Scientist: The target is a bacterial DUF3310 domain-containing protein.

Its sequence: MVNNPPHYKDASGIECIEVTKHMQFCGGNCFKYLYRAGQKGDAVEDLKKAAWYAERAWIMSEVLNKEAMDGVRLVAKHRTGNIAQAMNFLAEDFWGMVEMRIKSEITRLENE

The starting minibinder: SKNSPEEKPEVARKKKILLKEIKELIKEVDYELKHGPESSISLLNLIKLALLDMQEELNEEDIKLKLVNQIEENLKAVREKFKKHIKKIKQ

Structure prediction before any mutation:
């Protein structure tokens, strides 16, 4: 394993790259930062990056294929709250709703 | 106040329009949930969740004009996903 490998496998047992390899660039990065938020480093910084990539994915009209949708949904089943909701919206390329759920989570964390 | 005096009338105007549109779209989604195919249930529930989330945000005290404008664009996108789905299942 090359870079930061332990934090790319969460409770789902699915490595982040096994999902993102099926995705387009902006949507894949959005998912990457959602996947790692709260596991390593600053969760708010990761979520800010995820929100930026969700907006970019929306501008680029990115969509998910079946493999990406299935992978995102499997990971989402092992998440809760705003992160799980953001992932469920992401699986259907609801990029604006992904951004909204991410910003709600940032607000929640900043009010802790 | 978080909105300027210039922004308050625009926020009030857009909020009223968007809330009415959201309520009407929820009724359309509910109709399809009740009468449409079981294969639609997952997507329609996600669309309804998006609509309820936007409605909740619009009802927050002192919502900023910037967020109202973002919700307006989100509603357009969600409505288009609903329309595309309905068109697909009627083919």
């Amino acid at each position: 394993m090359v870079n930061n490998p332990p934090h790319y496998k969460d409770a789902s047992g699915i490595e982040c790259i096994e999902v993102t390899k099926h995705m387009q660039f902006c949507g894949g990065n959005c998912f990457k930062y959602l996947y790692r938020a709260g596991q390593k480093g600053d969760a708010v910084e990761d979520l800010k990056k995820a929100a930026w990539y969700a907006e970019r994915a929306w501008i680029m009209s990115e969509v998910l294929n079946k493999e990406a949708m299935d992978g995102v949904r499997l990971v989402a089943k092992h998440r809760t709250g705003n992160i799980a909701q953001a992932m469920n919206f992401l699986a259907e390329d609801f990029w604006g709703m992904v951004e909204m759920r991410i910003k709600s989570e940032i607000t929640r964390l900043e009010n802790e | 106040s978080k909105n300027s005096p210039e922004e308050k009338p625009e926020v009030a105007r857009k909020k009223k329009i968007l809330l009415k549109e959201i309520k009407e779209l929820i009724k359309e989604v509910d109709y399809e949930l009740k009468h449409g195919p079981e294969s639609s249930i997952s997507l329609l529930n996600l669309i309804k969740l998006a609509l309820l989330d936007m409605q909740e945000e619009l009802n927050e005290e002192d919502i900023k004009l910037k967020l109202v404008n973002q919700i307006e664009e989100n509603l357009k996108a969600v409505r288009e996903k609903f329309k595309k789905h309905i068109k697909k299942i009627k083919q």

Colleague: However plausible they seem, the structures and binding effects here are all predicted, not measured.

Scientist: The first mutant is I47F+M54F, in the binder's second helix. I47 rests on the target's F94, and M54 on its M97 and M100. Should I expect this to leave binding intact, or change it?

Colleague: Change it, for the worse, according to the prediction. Both phenylalanines keep those partners, but the binder's N74 and K81 lose hydrogen bonds to the backbone of target G96 and E92, though K81 finds another at D93. The rigid rings may shift how the helices sit. The starting design remains our template, the best so far.

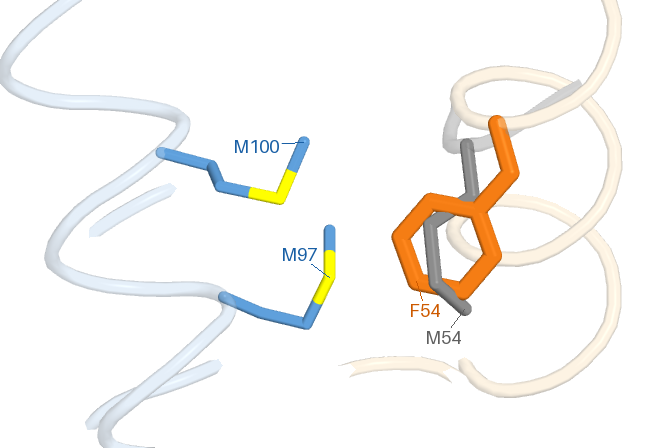
M54F beside target M97 and M100, with the old side chain in gray, the new one in orange and target residues in blue. In every panel, a dashed line is a polar contact in that particular model; the text goes by what most predictions agree on, which may be fewer bonds.

Scientist: Q70, in the binder's third helix, only grazes the target's E99 and K103. Is Q70K deleterious to binding?

Colleague: No, it is predicted to be advantageous. The lysine forms a salt bridge with E99, which probably outweighs having the like charge of K103 nearby. Q70K joins the template.

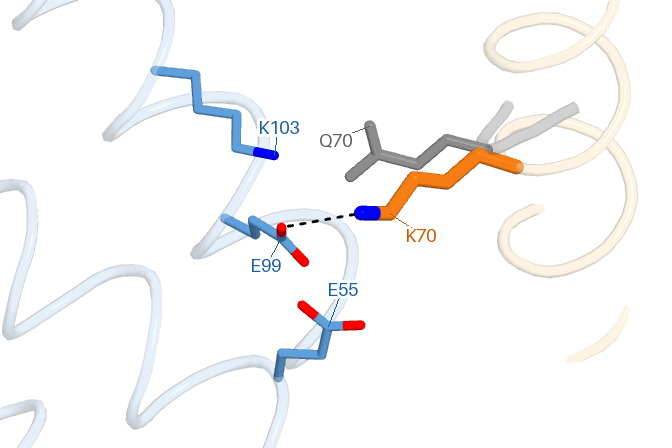
Q70K with target E55, E99 and K103.

Scientist: In the same helix, N74 lies against target G96, and A77 just brushes target W58. True or false: N74S+A77V strengthens binding.

Colleague: True, predicted binding improves. The new side chains make only light contact, S74 with W58, G96 and M97, and V77 with W58 and F94. Around them, binder I71 now meets target M100, V78 meets F94, and K81 trades its salt bridge with D93 for one with E92. The pair may let the helix settle closer to these hydrophobic residues, though I can't credit either substitution alone. Both are kept.

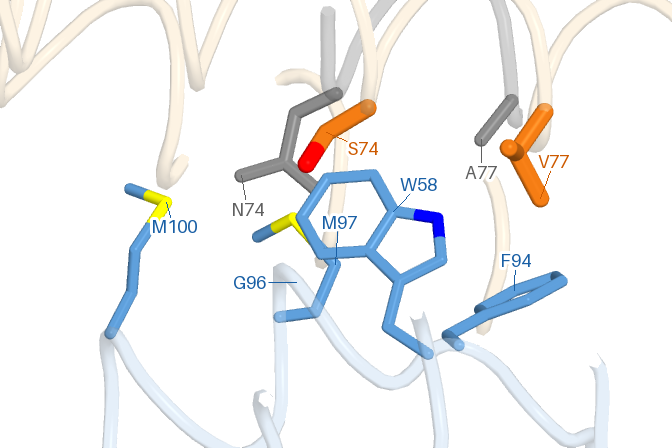
N74S+A77V among target W58, F94, G96, M97 and M100.

Scientist: The binder's A50 sits against target F89 and M97, and its M54 against M97. Suppose A50L+M54F were present. Would this become a poorer binder?

Colleague: Yes, a far poorer one in the prediction, with no reliable bound arrangement to inspect. Leucine may not fit where alanine does, but M54F is in both this and the weaker first mutant, so it is suspect too.

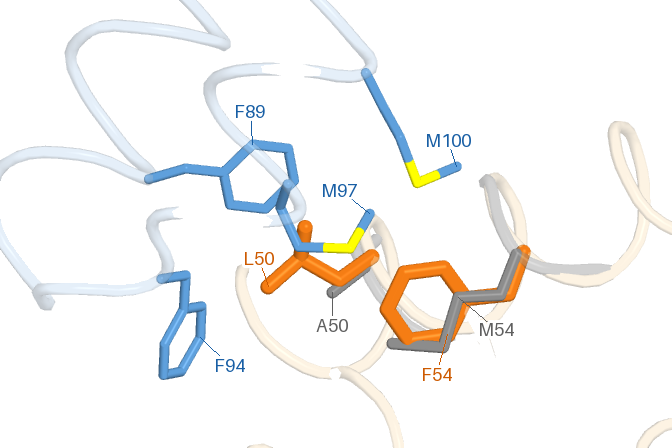
A50L+M54F overlaid on the template's pose, with target F89, F94, M97 and M100.

Scientist: Back to I47, which leans on target F94. Should I expect I47M alone to leave binding intact, or change it?

Colleague: Change it, for the worse, as modelled. Methionine still reaches F94, but the binder's V78 loses that ring, and K81 switches from target E92 back to D93. Isoleucine's compact, branched shape seems to suit this spot better than a longer side chain.

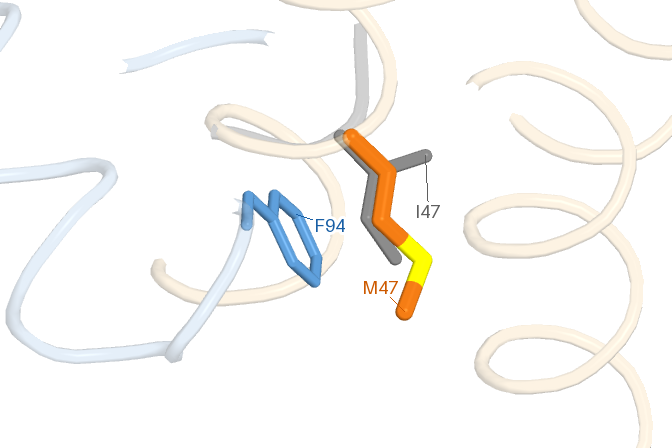
I47M next to target F94.

Scientist: The binder's L49 touches target Q85 and F89, and its E73 lies on W58. Is L49M+E73K deleterious?

Colleague: No, it is predicted to be neutral, so the template stands. Both new residues keep the same partners. Since reversing the charge at 73 makes little difference here, that contact probably relies on the side chain's carbon stretch.

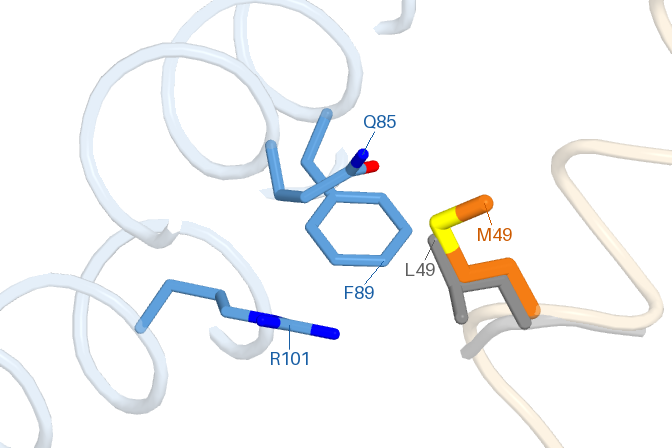
L49M with target Q85, F89 and R101.

Scientist: L43 in the binder rests on target E92, and I71 on target M100. True or false: L43Q+I71V strengthens binding.

Colleague: False; predicted binding gets much weaker. Q43 hardly reaches E92, while V71 keeps M100. The binder's K81 also loses its salt bridge to E92, pairing with D93 instead, and E57 comes off M100. Leucine's packing against the carbon portion of E92 may matter, but the shorter valine could contribute too.

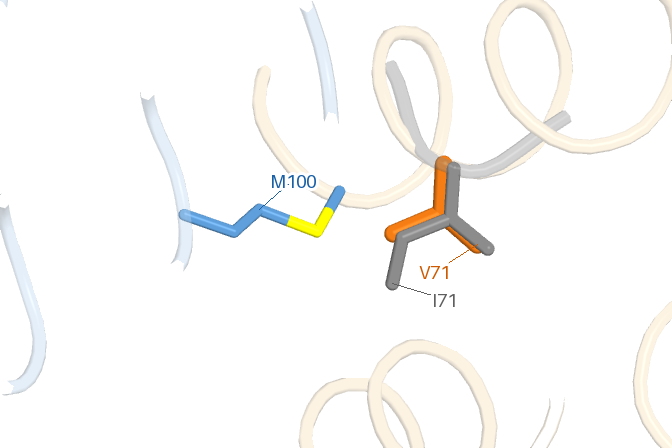
I71V beside target M100.

Scientist: The binder's S42 has no lasting contact with the target, and its E73 lies on W58. Suppose S42Q+E73G were present. Would it be a poorer binder?

Colleague: No, a better one by prediction, and this mutant becomes the template. Q42 only skims the target's R73, G73 scarcely touches W58, and binder I71 loosens from M100. Those contacts don't explain the gain, and neither substitution is isolated.

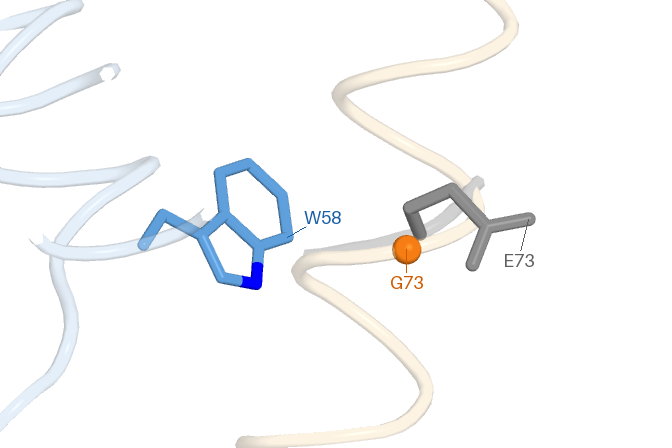
E73G next to target W58.

Scientist: Binder L49 contacts target Q85 and F89. Should I expect L49Q to leave binding intact, or change it?

Colleague: Leave it intact, the prediction says. Glutamine gives up Q85 but stays on F89, while the binder's L46 picks up F94 and I71 regains M100. Position 49 is probably exposed enough to accept a polar tip. The template is unchanged.

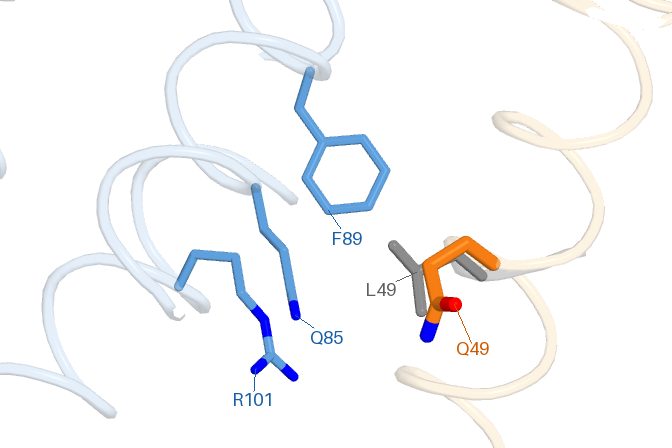
L49Q with target Q85, F89 and R101.

Scientist: The binder's E57 lies against target M100, while K81 forms a salt bridge with E92 and rests on F94. Is E57G+K81A deleterious?

Colleague: Yes, severely so in the prediction, which yields no trustworthy complex. Alanine can't replace either of the lysine's contacts, and glycine removes the side chain facing M100 and may loosen the second helix. Either loss could be responsible.

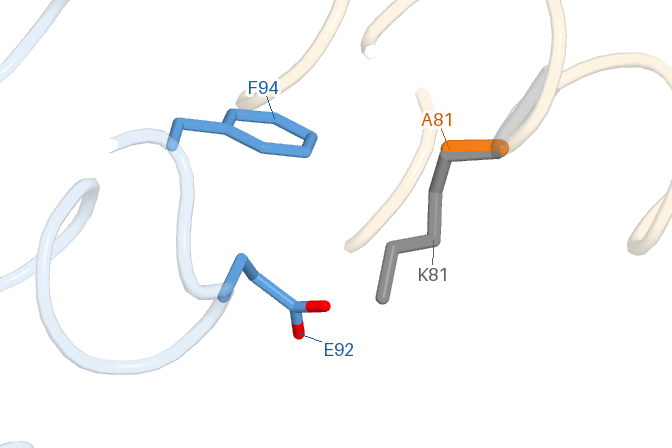
K81A superimposed on the template's pose, with target E92 and F94.

Scientist: Binder L46 nestles against target N88, F89 and E92. True or false: L46I strengthens binding.

Colleague: False; predicted binding is essentially unchanged. Isoleucine keeps all three and adds F94. The binder's Q42, A50 and K81 gain packing on target R73, F94 and E92 respectively, while L49 leaves Q85. The two isomers apparently fill this site about equally well, and the template keeps leucine.

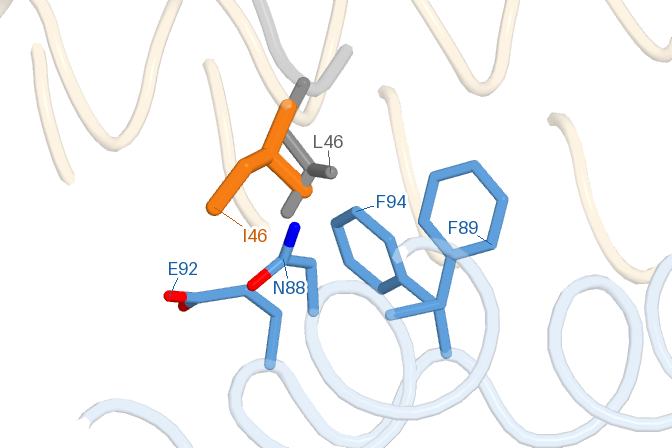
L46I amid target N88, F89, E92 and F94.

Scientist: Suppose L46I+E57K were present, changing that leucine along with the glutamate on target M100. Would the binder be poorer?

Colleague: No, it is expected to be about as good as before. I46 behaves as it does alone, and K57 still lies on M100. That suggests the negative charge at 57 is dispensable, with either side chain offering carbon atoms to the methionine.

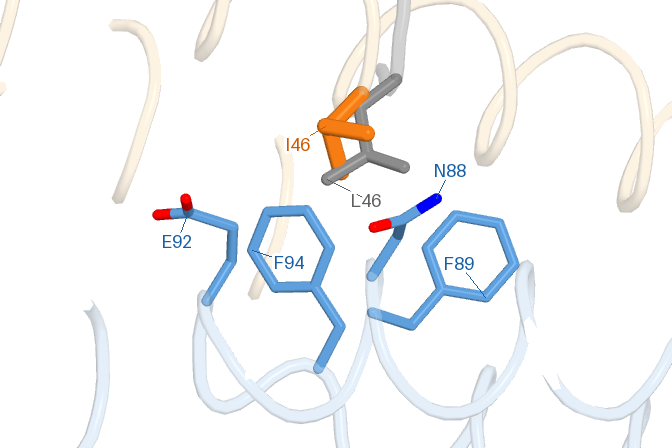
L46I, from the mutant L46I+E57K, with target N88, F89, E92 and F94.

Scientist: Both L46 and L49 touch target F89, with L46 also on N88 and E92, and L49 on Q85. Should I expect L46I+L49Q to leave binding intact, or change it?

Colleague: Leave it intact, as computed. I46 again adds F94, and Q49 holds F89 without Q85. Each is neutral alone and they stay so together, probably because F89 remains covered.

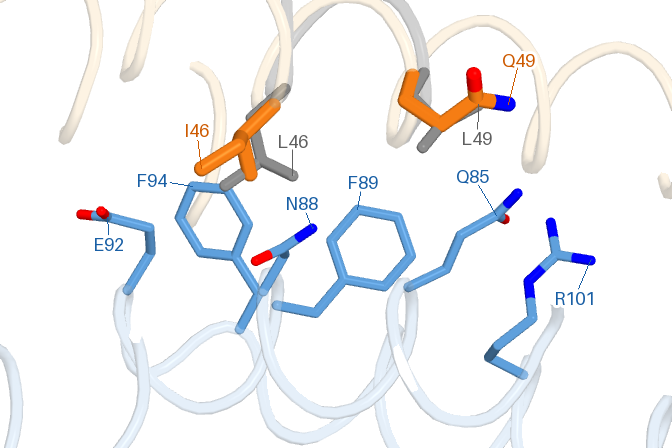
L46I+L49Q with target Q85, N88, F89, E92, F94 and R101.

Scientist: The binder's Q42 skims target R73, and L43 rests on E92. Is Q42E+L43M deleterious?

Colleague: Yes, the predicted loss is large. E42 forms no stable contact, despite the nearby arginine. M43 stays on E92, but the binder's I47 comes off F94. Both mutants that replace L43 fare badly, so leucine may help seat this end of the helix, although each carries a second substitution.

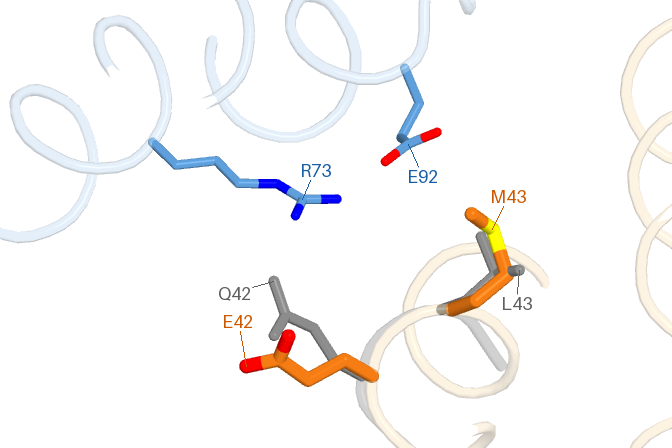
Q42E+L43M with target R73 and E92.

Scientist: Binder A50 faces target F89 and M97, and I71 now only just reaches M100. True or false: A50I+I71M strengthens binding.

Colleague: False; predicted binding gets far weaker, and the binder has no dependable placement. As with leucine at 50, I suspect the larger side chain pushes the helix away from F89 and M97, though I71M may play a part.

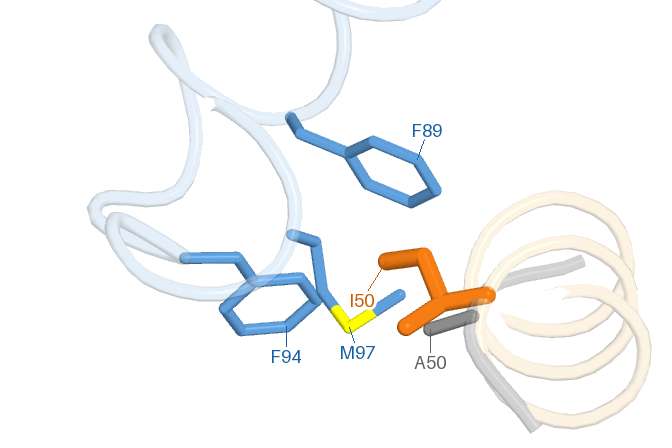
A50I laid over the template's pose, with target F89, F94 and M97.

Scientist: Suppose L46I+K83E were present. L46 sits on target N88, F89 and E92, while the binder's K83 makes no regular contact. Would binding be poorer?

Colleague: No, about the same in the prediction. I46 touches N88, F89 and F94, though not E92 this time. E83 stays clear of the target, which probably explains why the charge reversal is tolerated.

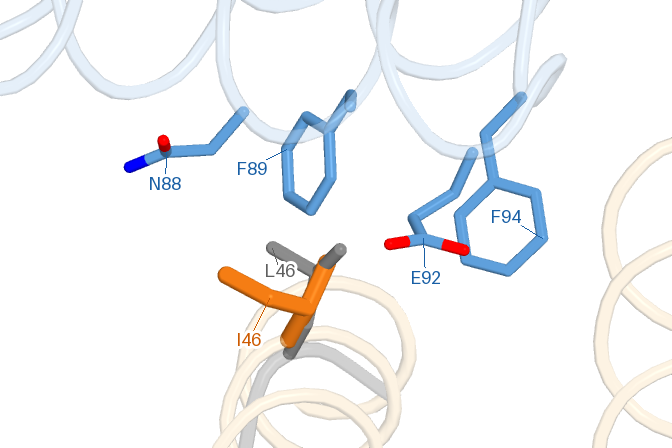
L46I, from the mutant L46I+K83E, with target N88, F89, E92 and F94.

Scientist: In the template, A50 meets target F89 and M97, and K70 forms salt bridges with both E55 and E99, close to K103. Should I expect A50M+K70N to leave binding intact, or change it?

Colleague: Change it, much for the worse, by prediction. No credible complex emerges. Asparagine can't form those salt bridges, and even flexible methionine may be too large at 50. Both explanations agree with earlier mutants, and this one can't separate them.

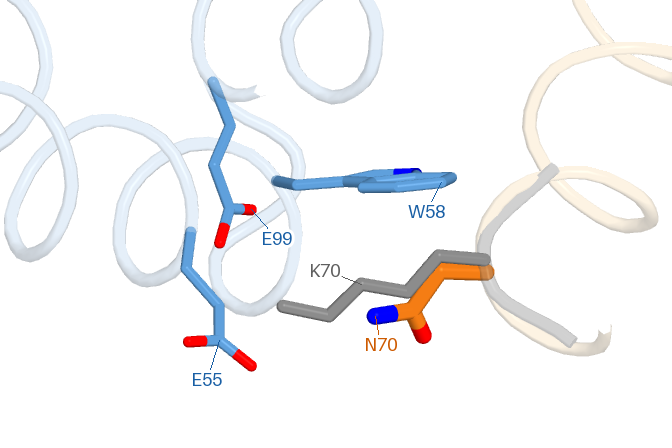
K70N overlaid on the template's pose, with target E55, W58 and E99.

Scientist: Binder E57 rests on target M100, and K66 has no persistent partner. Is E57F+K66Y deleterious?

Colleague: No, it is predicted to be neutral. F57 packs against M100 and the target's K103, which Y66 grazes. The binder's I71 returns to M100, and K70 is no longer near K103. Position 57 seems to have room for a ring, but the pair brings no clear benefit and isn't kept.

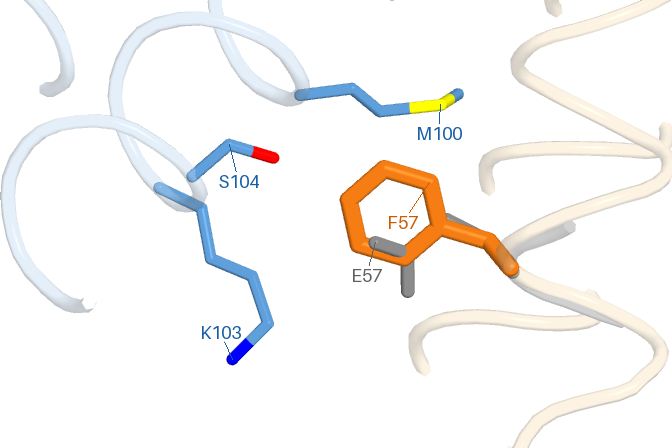
E57F with target M100, K103 and S104.

Scientist: Which design comes out best overall?

Colleague: The template carrying S42Q+Q70K+E73G+N74S+A77V. It is predicted to bind far better than the starting design, and its interface is modelled with confidence.

Its sequence: SKNSPEEKPEVARKKKILLKEIKELIKEVDYELKHGPESSIQLLNLIKLALLDMQEELNEEDIKLKLVNKIEGSLKVVREKFKKHIKKIKQ

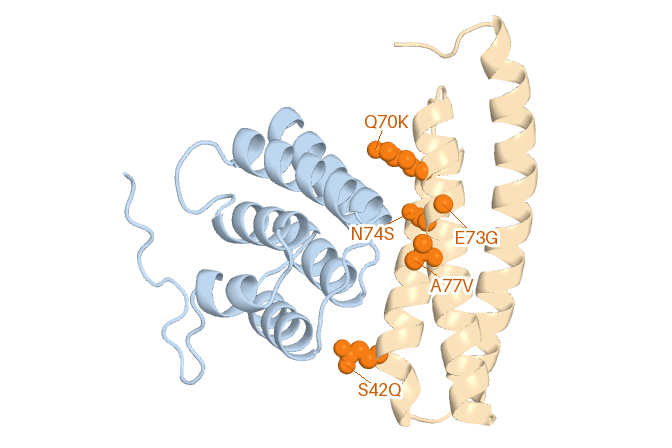
The whole final complex, with the target in pale blue, the binder in pale orange and side chains that differ from the start as orange spheres.

Scientist: So what does this target want from a binder?

Colleague: The predictions favor closely fitted hydrophobic side chains over its F89, F94 and M97. In the binder, that means leucine or isoleucine at 46, isoleucine at 47, alanine at 50 and methionine at 54, with valines at 77 and 78 against F94 and leucine at 43 against E92. Around these, binder K70 pairs with target E55 and E99, K81 with E92, and D53 with R101. The lysine at 70 is the one gain traced to a single substitution, while D53 is never varied.

The best design also has glutamine at 42, glycine at 73 and serine at 74, each adopted as part of a pair. Positions 49, 66 and 83 look permissive, and 57 accepts acidic, basic or aromatic side chains against target M100.

The predictions argue against methionine at 47. They also disfavor enlarging A50, putting phenylalanine at 47 or 54, replacing L43 or I71, glutamate at 42, glycine at 57, and removing the lysine at 70 or 81, though these warnings all rest on double mutants.